Scientist: The target is the anti-RNA polymerase sigma 70 factor from unclassified Gammaproteobacteria.

Its sequence is: MLKQTESKTQHWGKVDQLIEGWLKERQDLIILYCAVDGLKEFAPNDTPISVKLQAFSQLLIDYVSAGHFEIYDELTQEAEEFKDDYSGLVNTILPRIQESTELALDFNDKYANLELCIESLHQVATDLSLLGEKMVDRFELEDQMIDVLHTRHREMVA

The starting minibinder is: MTAAEIQAAFDRALGALKELIRTFLREQRATNPNLSREDKQAFYDRKVELRTRMIRLQEAYDRVTA

Folding the sequences together gives this model.
Amino acid sequence: MLKQTESKTQHWGKVDQLIEGWLKERQDLIILYCAVDGLKEFAPNDTPISVKLQAFSQLLIDYVSAGHFEIYDELTQEAEEFKDDYSGLVNTILPRIQESTELALDFNDKYANLELCIESLHQVATDLSLLGEKMVDRFELEDQMIDVLHTRHREMVA
Amino acid sequence: MTAAEIQAAFDRALGALKELIRTFLREQRATNPNLSREDKQAFYDRKVELRTRMIRLQEAYDRVTA
């Protein structure tokens, strides 16, 4: 007897919940970015920026790793199930996402703990500006992937 | 474990996670971006292991420093 597989509706719902949780993490990341960015001009010597910068840097790695190891793979699996021709979109988007991930890793190398933050704070405004530009571009690409490969399927499973 | 020892273990786990990501990106480029399902599962399983370790270490750090 064949093992029962999930219905498309059940599987779509599980992917939707996974994406929802990941986008809440993105929201927390954006909030922390804004908090750190707002502090960078006032207080190289005031310790609150270093604590928030460490927290931001750790959440940044969590966000990008979930993308590469969970979210993007789930989206391509869903696209395969719905027989979408997704390769052109993904091949255009993924190199840009990978570039921003490399920048995120380099950022974490500078700001991962308090001692590193203190050593690197003199350049933090430049690093945050570049990272912010790349992460905004990344979020737009990720949103395009979610829309085309997941959100548009909602009417097909309803 | 002391707070310093917990922090060192956390830093090592974070370093391993960053290297896992760097390895994934290199392999994706080298294999004409179509890693096998088995390889993708192995990366995911290792990421879960490292994140679980980091969560447990953060909880231990919070208890020792409370």

Colleague: All structures and binding outcomes here are computed, not measured.

Scientist: Is the binder mutation K18F deleterious to binding of the target?

Colleague: Yes, it is predicted to be highly deleterious. K18, on the binder's first helix, lies against the target's I61, L105 and N108, hydrogen-bonds to N108 and forms a salt bridge with D109. Phenylalanine keeps the packing and also reaches the target's A112, but makes neither polar bond. Elsewhere, binder Q28 loses its hydrogen bond to target Q98, and binder K47 its salt bridge to target E70. A large nonpolar ring seems a poor match for this partly polar spot. The starting design remains our reference.

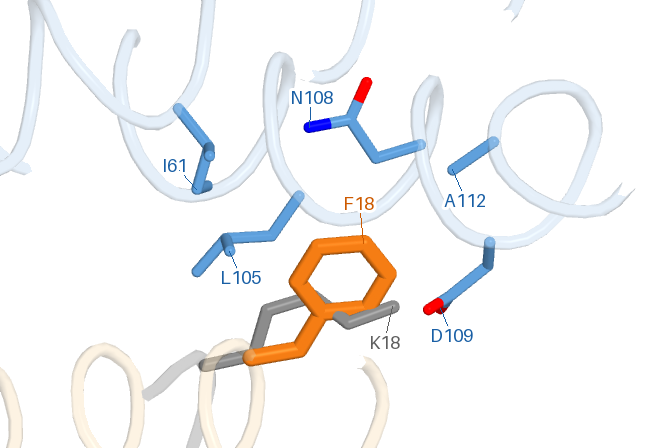
K18F near target I61, L105, N108, D109 and A112, with the old side chain in gray, the new one in orange and target residues in blue. Throughout, dashed lines are the polar contacts of just the one model drawn; the text counts only contacts that most of the models share.

Scientist: Would you keep the K18I variant or drop it?

Colleague: Drop it; predicted binding suffers badly. Of lysine's contacts, isoleucine retains only the packing against target N108. A new salt bridge from binder R37 to target E80 apparently cannot make up for a bulky hydrophobic group beside the target's N108 and D109.

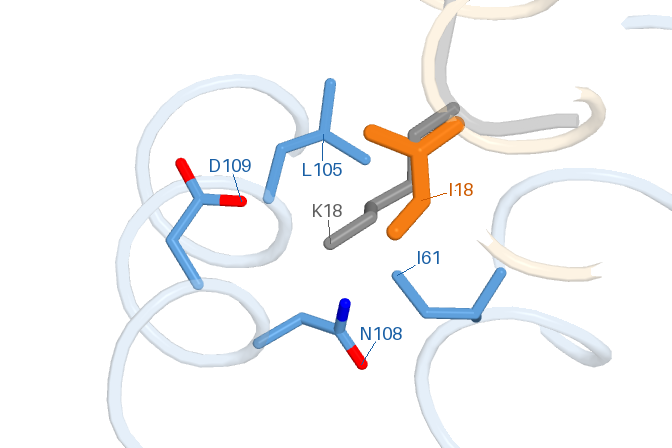
K18I with target residues I61, L105, N108 and D109.

Scientist: Does K18H make this binder stickier to the target?

Colleague: No, it is modelled as less sticky, so the reference stands. Histidine preserves lysine's packing and the hydrogen bond to target N108, which may be why it costs less than phenylalanine or isoleucine. The salt bridge to target D109 is lost, as is the one between binder K47 and target E70.

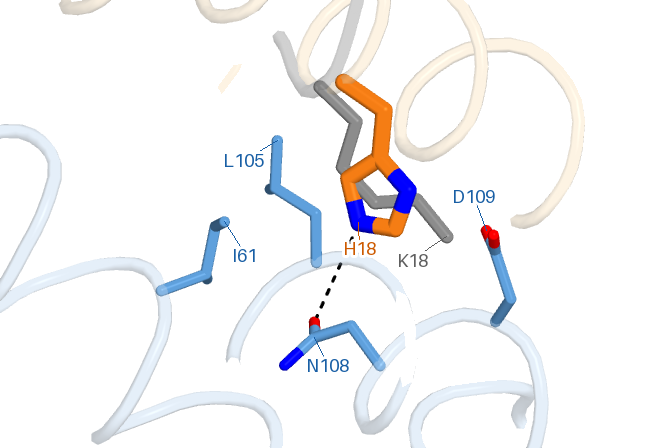
K18H beside target residues I61, L105, N108 and D109.

Scientist: Is R29A deleterious to binding?

Colleague: No, it is predicted to be neutral. R29, late in the binder's first helix, forms a salt bridge with target E102, while alanine makes no lasting contact. That charge pair seems to add little, as often happens when water competes for both partners. The reference keeps R29.

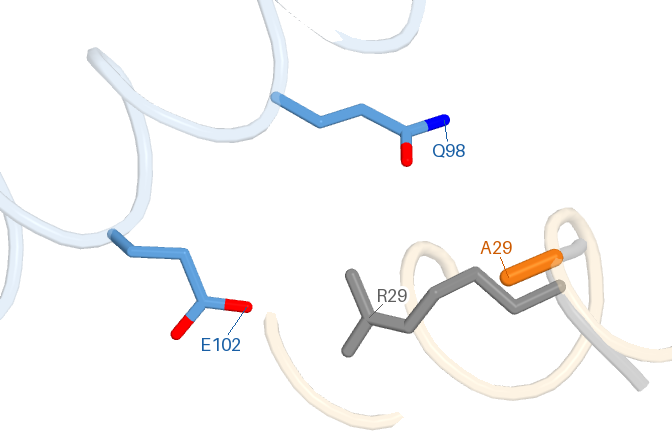
R29A with target residues Q98 and E102.

Scientist: Would you keep or drop P33L?

Colleague: Keep it; predicted binding improves. Proline, in the loop between the binder's helices, has no stable contact with the target, whereas leucine rests against the target's N91 and L94. The gain comes despite losing the hydrogen bond from binder Q28 to target Q98. It could reflect the extended interface, a backbone freed from proline's ring, or both. This variant becomes the reference.

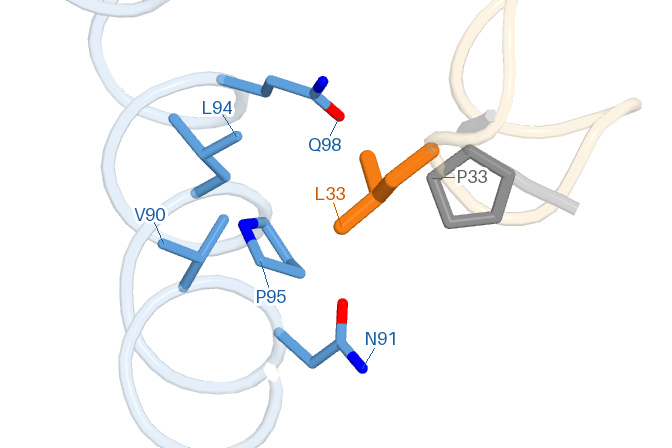
P33L near target residues V90, N91, L94, P95 and Q98.

Scientist: Does Q7E make the binder stickier?

Colleague: No, it is expected to be about equally sticky. Q7, early in the first helix, only grazes target N113, and glutamate finds no steady partner for its charge. The mutation is not carried forward.

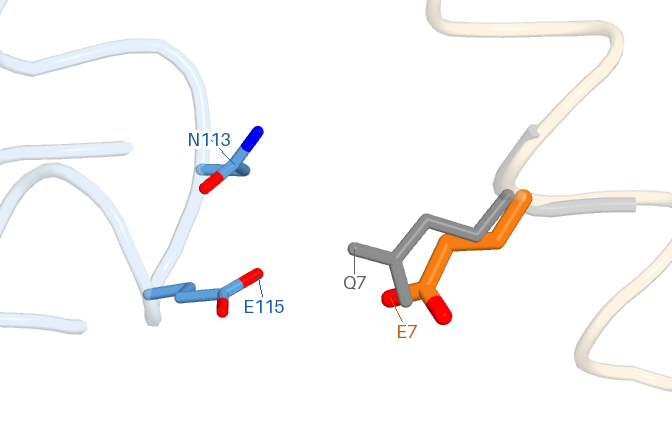
Q7E with target residues N113 and E115.

Scientist: Does V64L harm binding?

Colleague: No, the prediction is neutral. Position 64 lies near the end of the binder's second helix, where neither valine nor leucine engages the target, so the extra carbon presumably has nothing to offer the interface. V64 stays.

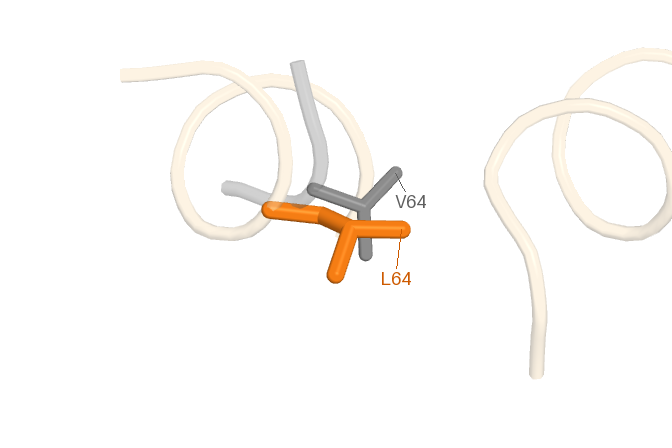
V64L, with no target residue close enough to be drawn.

Scientist: Is the F43T variant one to keep or to drop?

Colleague: Drop it; computed binding falls sharply. F43, on the second helix, sits against target F69. Threonine still touches that ring, and binder Q28 even regains its hydrogen bond to target Q98, so the contacts alone don't explain the loss. My inference is that a small polar side chain cannot cover F69 as well as a broad aromatic one.

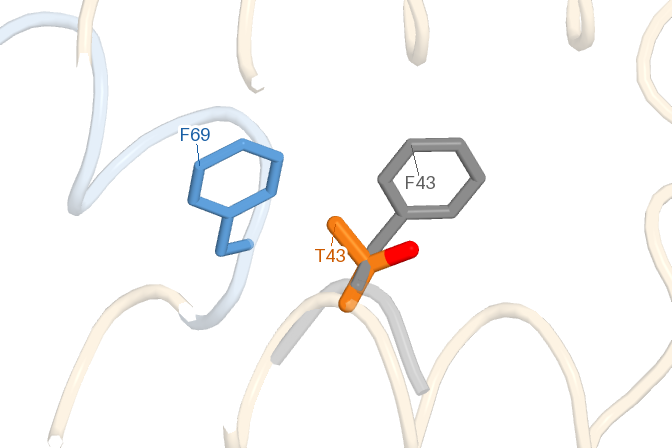
F43T beside target residue F69.

Scientist: Is the binder stickier with K18T?

Colleague: No, about equally sticky in the prediction, and the reference keeps lysine. Threonine lies against the target's I61 and L105, giving up the hydrogen bond to N108 and the salt bridge to D109. Binder L14 also picks up contact with target I61. So those polar bonds are dispensable here, and their loss cannot by itself explain the earlier results. Perhaps the site accepts a small polar group or a flexible charged one more readily than a ring or a bulky hydrophobic group. The comparison is imperfect, because this variant carries L33 and the earlier ones at position 18 do not.

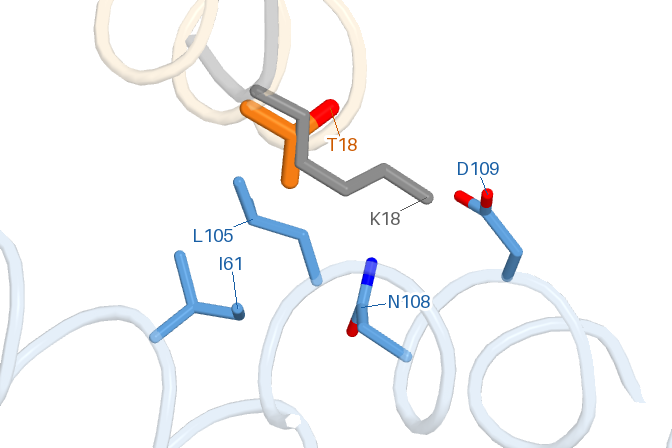
K18T with target residues I61, L105, N108 and D109.

Scientist: Is Q7A deleterious?

Colleague: No, it is computed to be neutral. Alanine loses glutamine's faint touch on target N113. Together with Q7E, that suggests position 7 contributes little. The reference is unchanged.

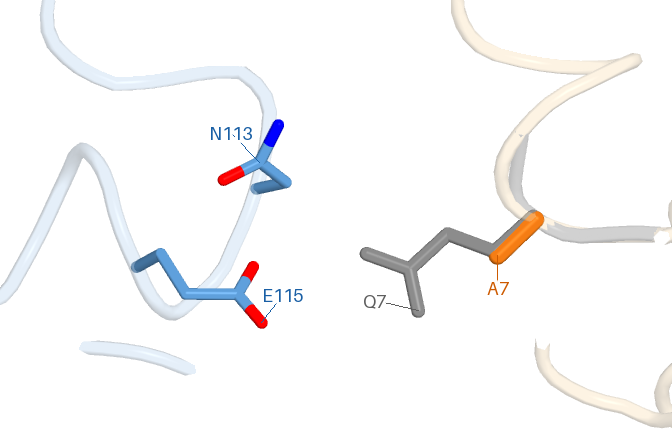
Q7A near target residues N113 and E115.

Scientist: Would you keep L33N or drop it?

Colleague: Either way; predicted binding hardly shifts, so leucine stays. Asparagine still rests on target L94 and replaces the packing on N91 with a hydrogen bond, while binder Q28 bonds to target Q98 again. This loop position evidently need not be hydrophobic. Both residues reach the same patch and both replace proline, so either explanation for the earlier gain remains open.

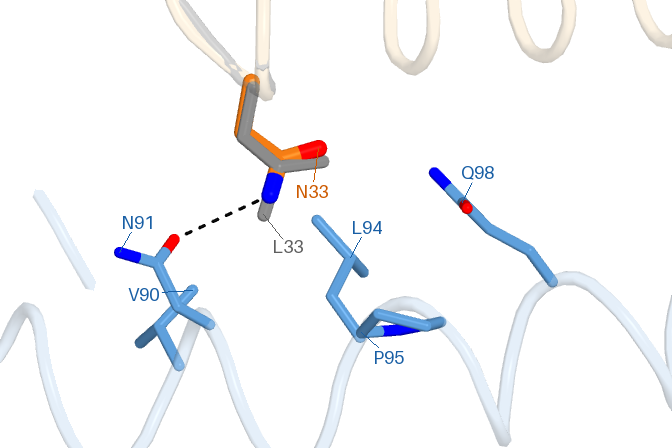
L33N with target residues V90, N91, L94, P95 and Q98.

Scientist: Does K40L make it stickier to the target?

Colleague: No, it is predicted to be less sticky. K40, early in the second helix, forms a salt bridge with target D73. Leucine only brushes that aspartate and cannot balance its charge. Links appear from binder Q28 to target Q98 and from binder R37 to target E80, but apparently don't compensate. This charge pair seems to matter, and the reference retains K40.

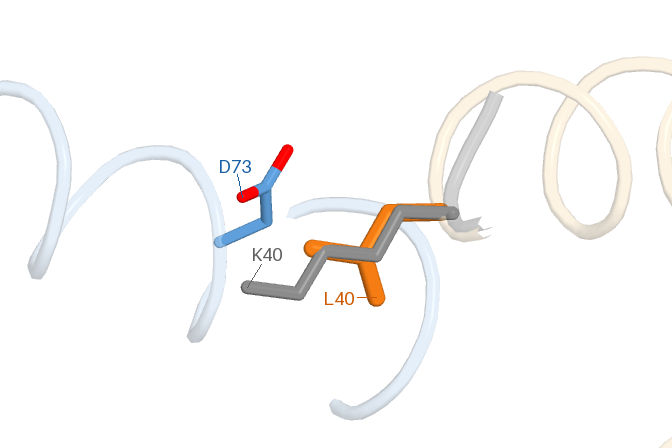
K40L beside target residue D73.

Scientist: Is K47W deleterious to binding of the target?

Colleague: No, it is predicted to be advantageous. K47, on the second helix, lies against the target's S65 and F69 and pairs with E70. Tryptophan gives up that salt bridge, but spreads across S65, A66, F69 and E70 and hydrogen-bonds to S65. Its broad ring and NH group plausibly suit a surface that mixes nonpolar and polar atoms. Other shifts may contribute: binder L14 gains contact with target I61 and binder L33 with target P95, while binder L25 leaves target H68. The new reference carries both P33L and K47W.

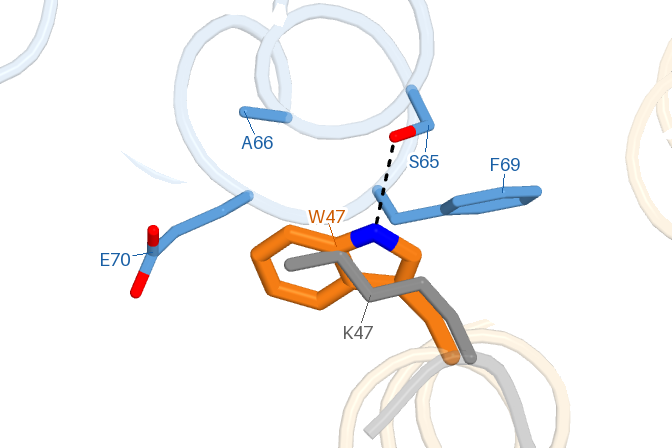
K47W with target residues S65, A66, F69 and E70.

Scientist: Would you keep or drop the E38A variant?

Colleague: Either way; modelled binding stays about level. Neither glutamate nor alanine at this second-helix position holds on to the target. Binder L25 loses contact with target E102 at no evident cost. The reference keeps E38.

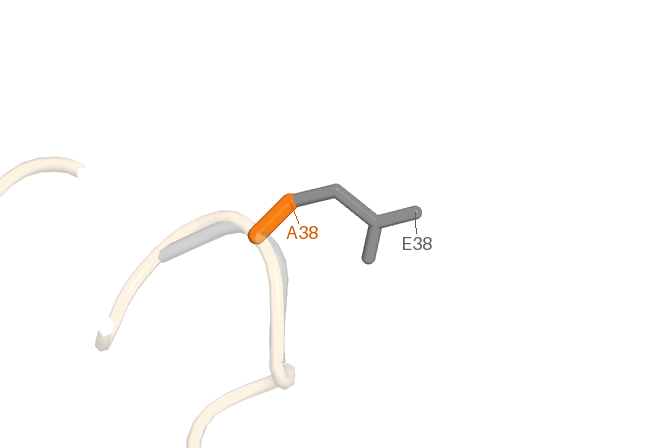
E38A, with no target residue near enough to be shown.

Scientist: Does R29E make the binder stickier?

Colleague: No, it is predicted to be about equally sticky, and R29 stays. The mutation removes the salt bridge with target E102 and leaves no persistent contact. Like charges might repel, but glutamate may simply face the water. As with R29A, the pairing looks dispensable.

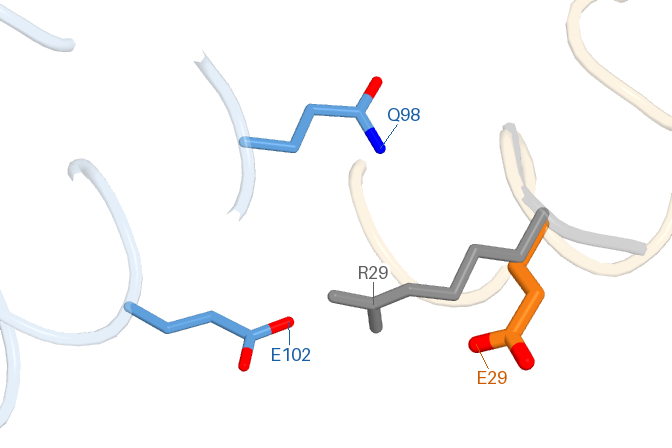
R29E near target residues Q98 and E102.

Scientist: Is L25I deleterious to binding?

Colleague: No, it comes out neutral in the prediction. L25, on the first helix, nestles against the target's Q98, T101 and E102. Isoleucine keeps Q98 and T101 but not E102, and binder Q28 regains its hydrogen bond to Q98. The two side chains are alike in size and greasiness, which probably makes them interchangeable here. The reference keeps L25.

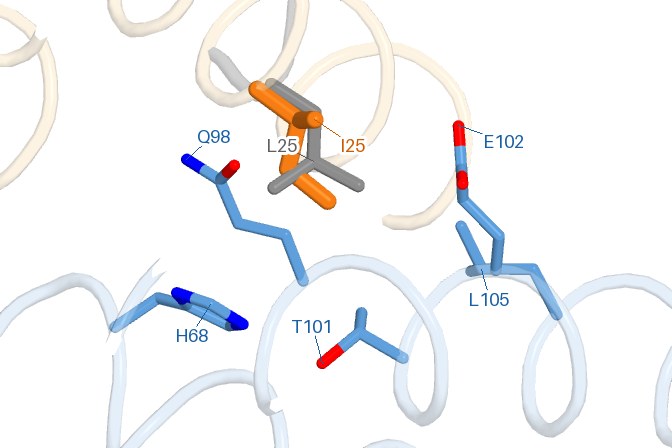
L25I with target residues H68, Q98, T101, E102 and L105.

Scientist: Which design is best overall?

Colleague: The one with P33L and K47W. It is predicted to bind far better than the starting design, and its interface is modelled with confidence.

Its sequence is: MTAAEIQAAFDRALGALKELIRTFLREQRATNLNLSREDKQAFYDRWVELRTRMIRLQEAYDRVTA

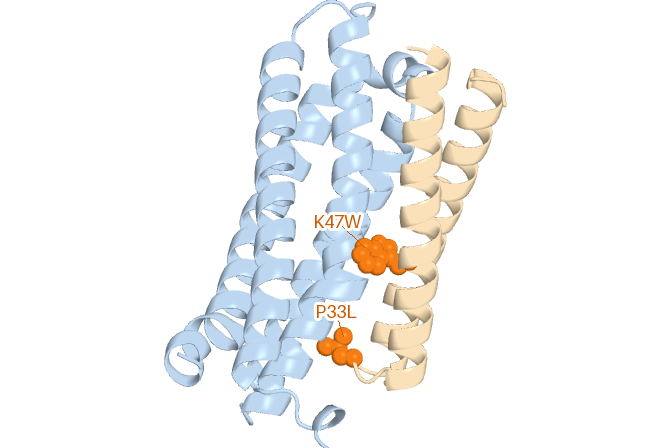
The whole final complex, with the target in pale blue, the binder in pale orange and the side chains changed by P33L and K47W as orange spheres.

Scientist: So what does this target want from a binder?

Colleague: The predictions favor broad hydrophobic cover around the target's F69, supplied by binder L20, I21, F24, F43 and W47. The direct evidence is for aromatic side chains at 43 and 47. Binder F10, L14 and L17 extend the packing to the target's Q58 and I61. Binder R22 pairs with target D106 and D109, and binder R51 with target D62, though no variant probes those packing or charged residues.

They also favor lysine at binder position 40, opposite target D73, and leucine or asparagine over proline at 33, near target N91. Position 18 does well with lysine or threonine, and 25 with leucine or isoleucine. The mutations at 7, 29, 38 and 64 make little difference.

For predicted binding, avoid phenylalanine, isoleucine and, less severely, histidine at 18, along with leucine at 40 and threonine at 43. Judge each salt bridge separately: the one from binder K40 appears valuable, the one from R29 optional, and the one from K47 worth trading for tryptophan's wider contact.